# A Helical Minibinder Against a Flavobacteriaceae DUF2141 Protein

## The starting design and its pose

The starting design is a 71-residue, three-helix minibinder that lays its second helix across the strands and surrounding loops of a DUF2141 domain-containing protein from Flavobacteriaceae.

Target sequence: MNTLFFYFSILLGFLASDKPKLTINIQNIESIQGKIIIGIYSAEEGWLEKDSEIRHYRVLVSKNTEQLIITDLPKGDYAISMYHDENSDGICNLNFIGIPKESYGFSNNFKPKFSAPKFKDCKFSLSEDQEMSIKLVD

Starting design: DEEEEEQKELFERVLNILKEKVKRGEGINEEEAPQYWFFVVFLGRSTNKKRRERLKLLEELKEIQEKKEKQ

Here is the predicted structure of the unmutated complex.
């Protein structure tokens, strides 16, 4: 076995992306309209706070599942929040305090109860290409 | 614009409801709580300082509810 082949194998490993492909399957979209608003966060500091997401996506809804593919995130820990912005001018159910009901989802499919979820509840590691599913809930 | 003003009115109405619940010694239950913190977190356009204050108000209502459920 020659040393040139060994260096070639190391070089190929170096060329492997440090930005894995993250595929997010958004499930349980009950209203085929509007868009899914997605925020990606990298720290407990700023979790779910205004202007603190490191990435923001809008996915148009055309069917009861949608997919977001992200290829520009470095390896690391993240947490994802999303909600369904069903429409700005359609008919929607209002809750008992008079705001539109919207569905939402979090990484790890964390379902909060009394309080908004914490970063640690939704945290996942991105270390290689991966696919996850996030199911919207009411 | 009109969207921002309309959301501002809705947000103030939500805050008044929550404040009145505290005054009456009322809590919020597990089924209704997500509607409130979802509104504060995702729909409100307020500063992060005001957002944190409003989330603190929700935690107060949660504590009131938990005390009632233990009695």
């Amino acid at each position: 076995m020659n040393t040139l082949f060994f260096y070639f194998s190391i070089l190929l490993g170096f060329l492997a992306s440090d930005k894995p492909k993250l595929t997010i399957n958004i499930q349980n979209i009950e209203s085929i309209q509007g868009k899914i608003i997605i925020g990606i966060y990298s720290a407990e500091e700023g979790w779910l706070e205004k202007d603190s997401e490191i990435r923001h996506y809008r996915v148009l809804v055309s069917k009861n599942t949608e997919q977001l593919i992200i290829t520009d995130l470095p390896k690391g820990d993240y947490a994802i929040s999303m909600y369904h912005d069903e429409n700005s001018d359609g008919i929607c159910n209002l809750n008992f305090i008079g705001i539109p009901k919207e569905s939402y989802g979090f990484s790890n499919n964390f379902k909060p109860k009394f309080s908004a979820p914490k970063f640690k509840d939704c945290k996942f590691s991105l270390s290689e290409d991966q696919e996850m599913s996030i199911k919207l809930v009411d | 614009d009109e969207e921002e003003e309309e959301q501002k009115e809705l947000f103030e109405r939500v805050l008044n409801i929550l404040k009145e619940k505290v005054k009456r010694g009322e809590g919020i239950n597990e089924e209704e709580a997500p509607q409130y913190w979802f509104f504060v977190v995702f729909l409100g356009r307020s500063t992060n300082k005001k957002r944190r204050e409003r989330l603190k108000l929700l935690e107060e209502l949660k504590e009131i509810q938990e005390k009632k459920e233990k009695q």

On helix 2, binder W37 packs against target Y104, F106, P112 and S115 to P117, and hydrogen-bonds to the backbone of target F114. Binder F38 meets target Y83, E102 and Y104, while binder F42 rests on target S81, Y83 and F106. Helix 1 lies against target I97 and I99, and helix 3 reaches target E49, K50, F114 and S115.

All structures and outcomes here are computed, and none has been tested experimentally. Each variant mutates the binder and is compared with the template, the best design up to that point.

## Helix 2 and its flanking contacts

I17W+R51I is predicted to destabilize the complex strongly. In the template, binder I17 packs against target I97, and binder R51 grazes target L48 and E49. The variant has no reliable pose, so crowding by tryptophan and loss of a positive charge near the glutamate are only possible explanations.

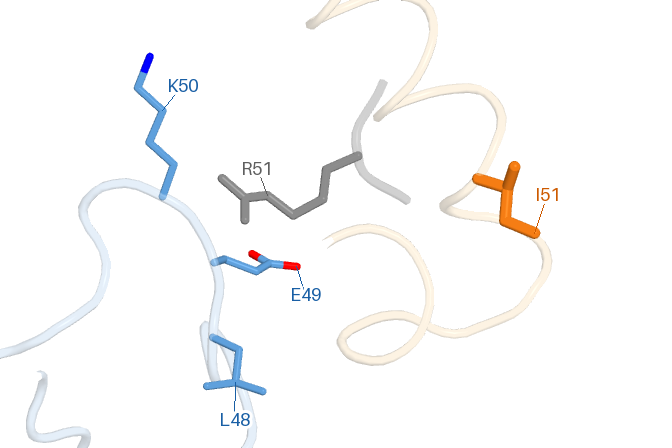
R51I laid onto the template's pose near target L48, E49 and K50, with the old side chain gray, the new one orange and target residues blue. The close-ups each come from a single predicted structure, whose polar contacts are dashed; the text goes by what most predictions agree on, which may be fewer bonds.

A large destabilization is also predicted for R13V+Y36V+S46A, which cannot be placed with confidence. Binder Y36 had covered target F96 and I97, and valine may be too short for that hydrophobic patch. Binder R13 had only brushed target I97 and G98, as binder S46 had target K50.

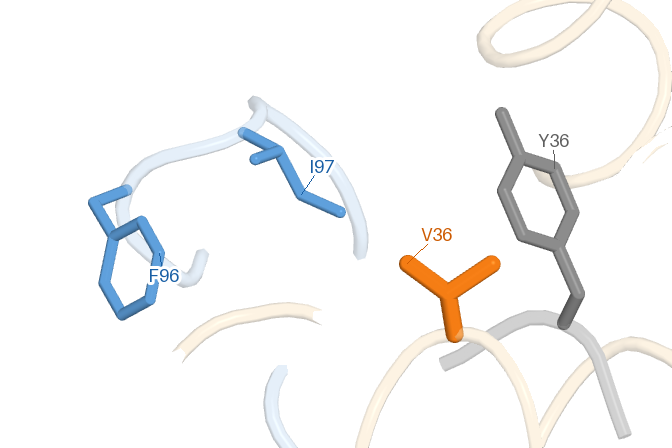
Y36V beside target F96 and I97.

F42M+R51I is predicted to destabilize the complex, leaving the pose uncertain. Methionine is hydrophobic but lacks the flat ring that binder F42 sets against target S81, Y83 and F106. Shape may therefore matter here, although R51I could share the responsibility.

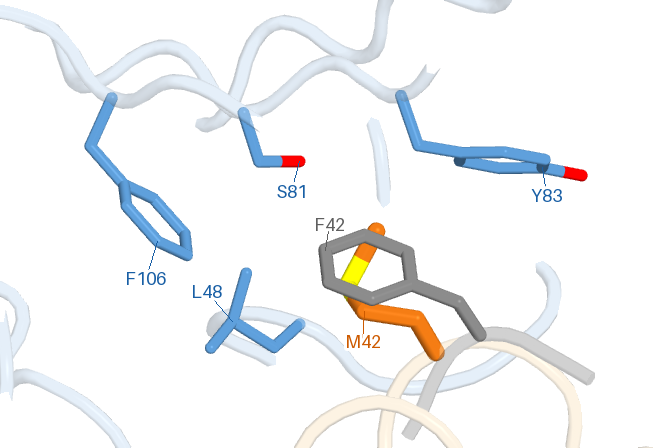
F42M among target L48, S81, Y83 and F106.

With N29V+W37T, predicted stability falls sharply and no dependable pose emerges. Binder N29 only skims target F114, whereas binder W37 spans a strand and a loop of the target. Threonine can match neither the surface nor the reach of the indole, making W37T the likelier cause.

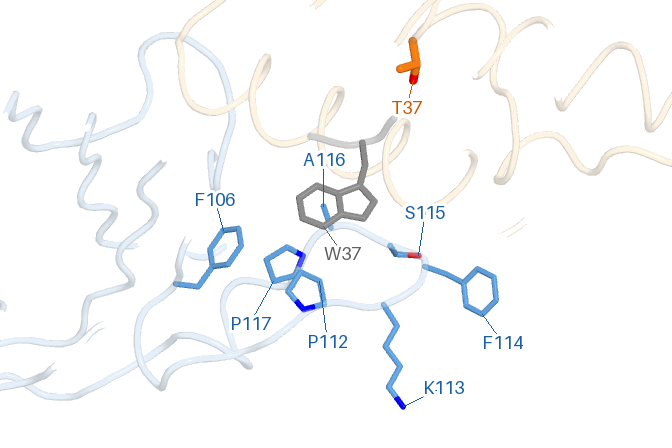
W37T laid onto the template's pose, with target F106 and P112 to P117.

## The loop around target I99 and the adjoining strands

Q7E+F39Y is predicted to stabilize the complex and becomes the template. Binder position 7 has no persistent target contact before or after, and position 39 packs against target I99 with either ring. Tyrosine preserves the aromatic surface while adding a hydroxyl, but the contacts do not explain the gain.

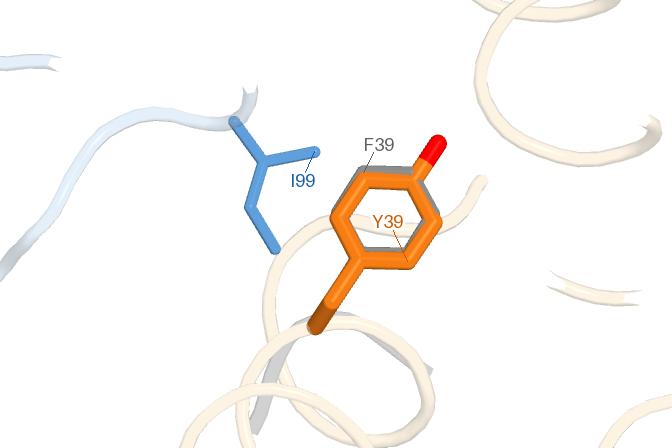
F39Y next to target I99.

The prediction for N29F+Q35R+Y36M is a less stable complex, and the template stands. Binder F29 now packs against target F114. Binder R35 trades the glutamine's contacts with target N95 and F96, including a hydrogen bond to the former, for packing on target I99 and K101 and a bond to the target E102 backbone. Binder M36 gives up target I97 and merely grazes I99. Other contacts form, but binder L10 and E30 lose theirs, suggesting a rearrangement that costs more than it returns.

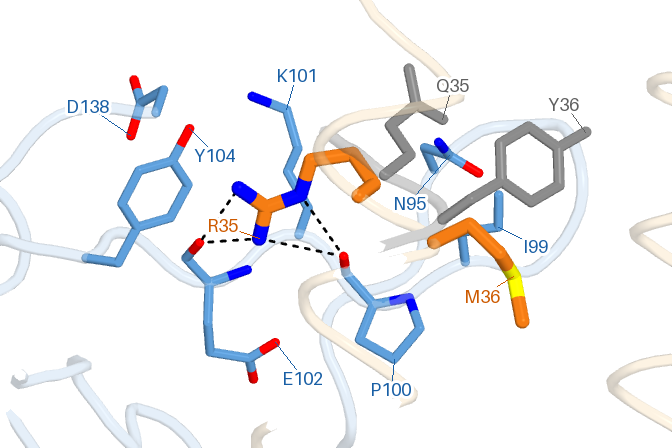
Q35R+Y36M with target N95, I99 to E102, Y104 and D138.

V41K+F42Q is predicted to destabilize the complex severely, with no credible pose. Binder V41 had packed against target L48, and binder F42 against the strands. Burying a charge and an amide on these largely nonpolar surfaces would probably strip them of water without supplying enough polar partners.

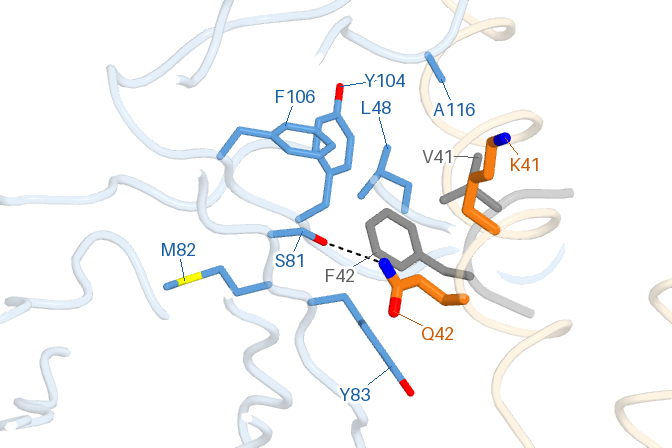
V41K+F42Q near target L48, S81, Y83, Y104 and F106.

For P34R+Q35K+R45E, the prediction is a more stable complex, and all three mutations are carried forward. Where proline only brushed target Y104 and K113, binder R34 packs against target Y104 and D138. Binder K35 loses the hydrogen bond to target N95 but keeps target F96 and adds I99. Binder E45 lightly touches target K50, whereas the arginine had no lasting partner. Binder I28 and L58 also settle on target F114, while binder L10, R13 and E30 each lose a contact. Better charge matching near target D138 and K50 may contribute, though no mutation is tested alone.

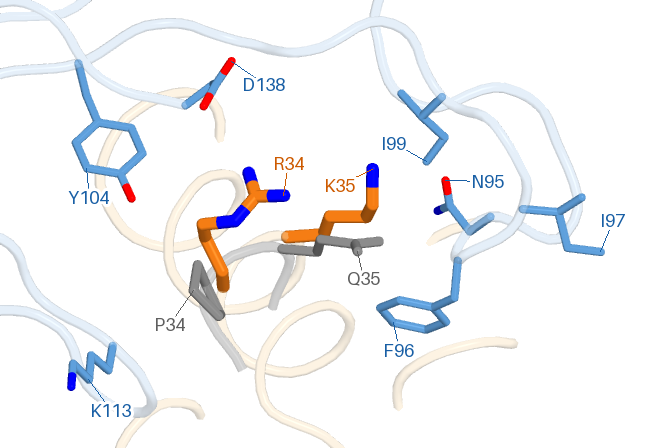
P34R+Q35K with target N95, F96, I99, Y104, K113 and D138.

## The loops around target F114 and L48

A33S+R51K is predicted to destabilize the complex and is not kept. Binder S33 retains the alanine's packing on target F114 and adds a hydrogen bond to its backbone. Binder K51 bonds to the backbone of target L48, which the arginine only skimmed. Binder E30 and K62 gain contacts, but binder I28 and L58 leave target F114. These exchanges do not clearly account for the decline.

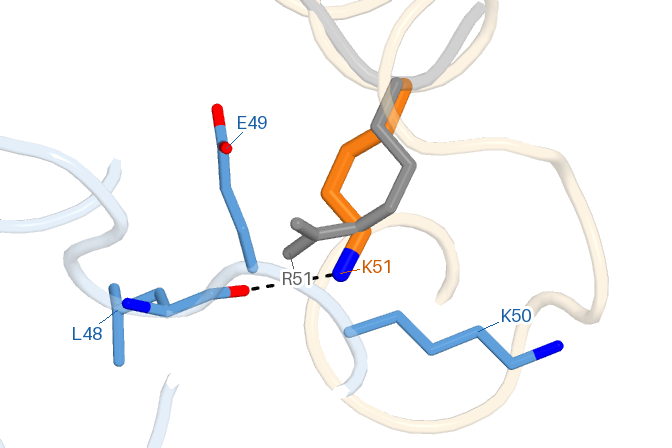
R51K beside target L48, E49 and K50.

A33S+R51K+E59N brings a much larger predicted destabilization and no trustworthy pose. It differs from the preceding variant only by E59N, which implicates that mutation in this background. Binder E59 hydrogen-bonds to target S115, and the shorter, neutral asparagine may be unable to maintain the link.

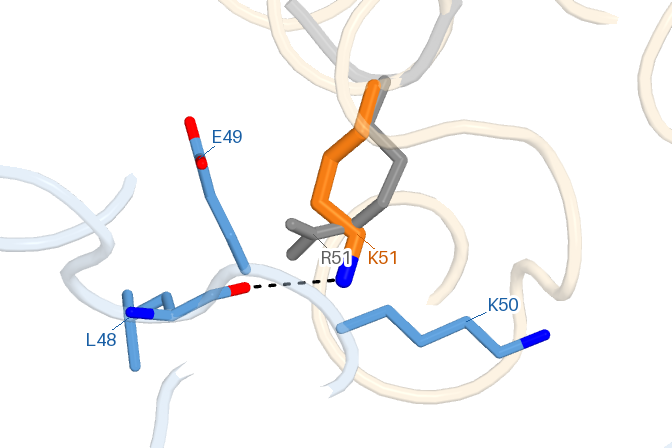
R51K in the triple variant, with target L48, E49 and K50.

A33Y+Y39K is expected to make the complex far less stable, and its placement is unresolved. Binder A33 sits against target F114, where a tyrosine may not fit. Binder Y39 has no steady target contact in this template, but lysine would still put a charge amid the hydrophobic residues of helix 2.

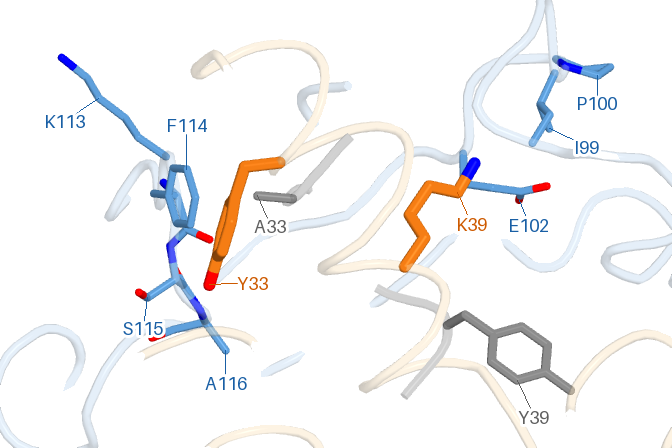
A33Y+Y39K laid onto the template's pose, near target I99, P100, E102 and K113 to A116.

## The strand surface and its rim

L10A+F42E is predicted to destabilize the complex greatly, and no convincing pose remains. Binder L10 no longer contacts the target steadily, although shortening it could affect the binder's own fold. F42E puts a carboxylate where a ring met target S81, Y83 and F106, so the result again fits a preference for phenylalanine.

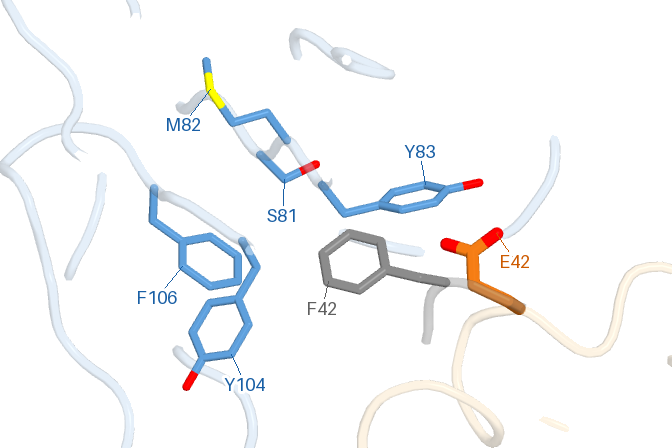
F42E laid onto the template's pose, over target S81, M82, Y83, Y104 and F106.

A steep loss of predicted stability follows E30D+Y36F+V41G, again without a reliable pose. In the template, binder E30 lies against target K113, binder Y36 grazes target F96, and binder V41 covers target L48. Glycine removes that last side chain and tends to weaken helices, a plausible cause that cannot be separated from the two milder mutations.

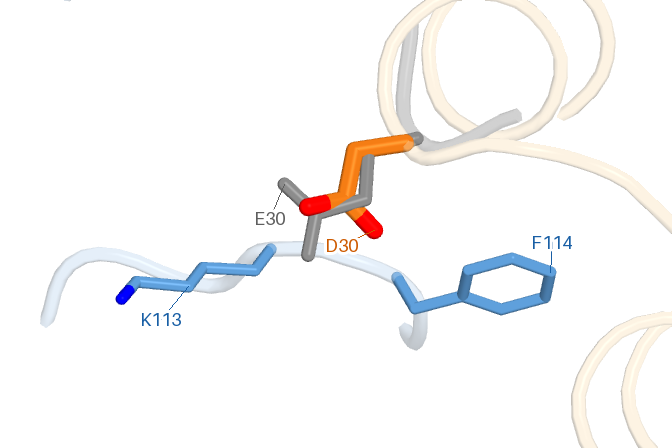
E30D laid onto the template's pose, beside target K113 and F114.

E32Q+F38E+N48S is likewise predicted to destabilize the complex strongly, leaving its arrangement undetermined. Three contact sites change together: binder E32 on target F96, binder F38 on target Y83, E102 and Y104, and binder N48 on target E49 and K50, with a hydrogen bond to the latter's backbone. F38E looks especially unsuitable, since it removes a ring and brings two acids together.

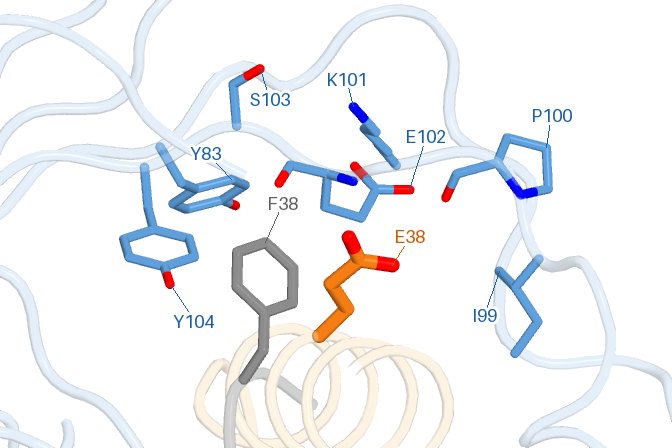
F38E laid onto the template's pose, with target Y83 and I99 to Y104.

## Helix 2 against target F114 and L48

A33S+R54M is predicted to stabilize the complex and replaces the template. Binder S33 again adds a backbone hydrogen bond to its packing on target F114, while position 54 has no steady target contact with either side chain. Binder E30 regains its packing on target F114 and binder W37 its bond to that backbone, although binder L58 moves away. Binder F42 also reaches target Y104. Since A33S fared worse alongside R51K, its value appears to depend on the accompanying mutations.

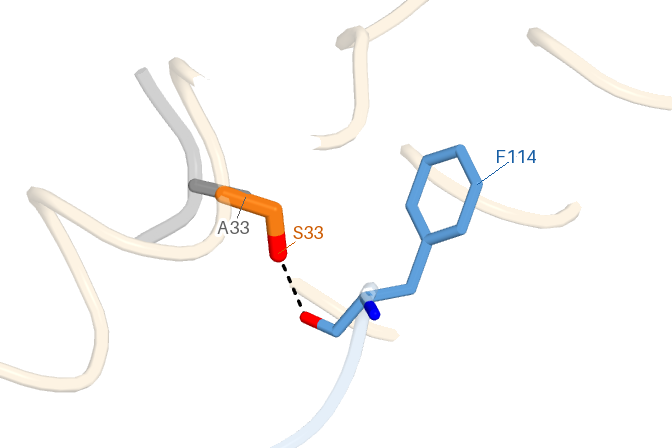
A33S against target F114.

E6R+V41I+R51K yields a further predicted stabilization and is retained. Binder I41 keeps the valine's contact with target L48, and its extra carbon may fill the site better. Binder position 6 still has no steady partner, and binder K51 lacks the bond that R51 makes to the target L48 backbone in this template. Elsewhere, binder R34 packs against target K113 and bonds to its backbone, binder Y39 meets target L94, and binder F42 loses target M82 and Y104. The gain cannot be assigned to one mutation.

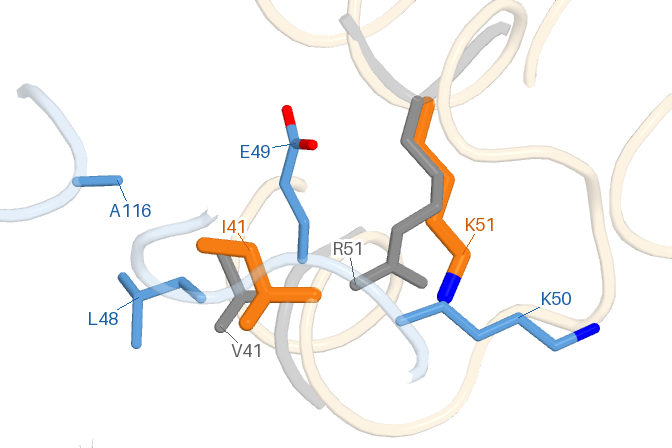
V41I+R51K with target L48, E49, K50 and A116.

## What the target asks of a binder

This last variant is the best overall, with a confidently modelled interface and a complex predicted to be far more stable than at the start. It carries E6R+Q7E+A33S+P34R+Q35K+F39Y+V41I+R45E+R51K+R54M.

Final design: DEEEEREKELFERVLNILKEKVKRGEGINEEESRKYWFYVIFLGESTNKKKREMLKLLEELKEIQEKKEKQ

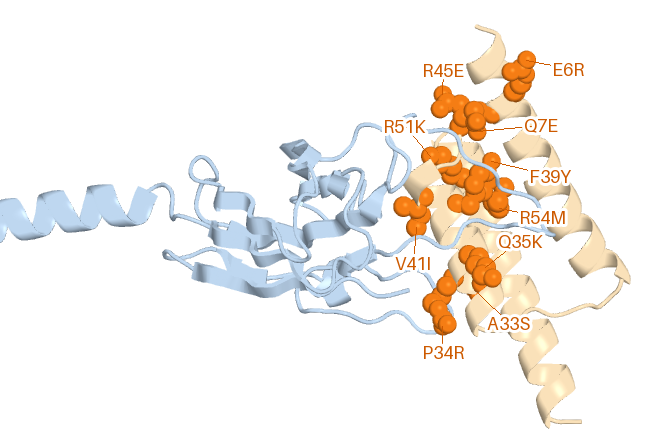
The final complex, with the target pale blue, the binder pale orange and side chains that differ from the start as orange spheres.

The predictions favor an aromatic core on the binder's second helix: W37 against the loop around target F114, and F38 and F42 over target Y83, Y104 and F106. Around it they favor a small residue at binder position 33, aromatic rings at 36 and 39, and valine or isoleucine at 41 facing target L48.

At the rim, the favored design has long basic side chains at binder positions 34 and 35. Salt bridges join binder E45 to target K50 and binder R52 to target E49, while hydrogen bonds join binder N48 to the target K50 backbone and binder E59 to target S115.

The predictions disfavor small or polar replacements in the aromatic core, bulk at binder position 33, glycine or lysine at 41, and asparagine at 59. Because the mutations come in groups, most of these preferences remain inferences, and an added contact or hydrogen bond does not by itself ensure greater predicted stability.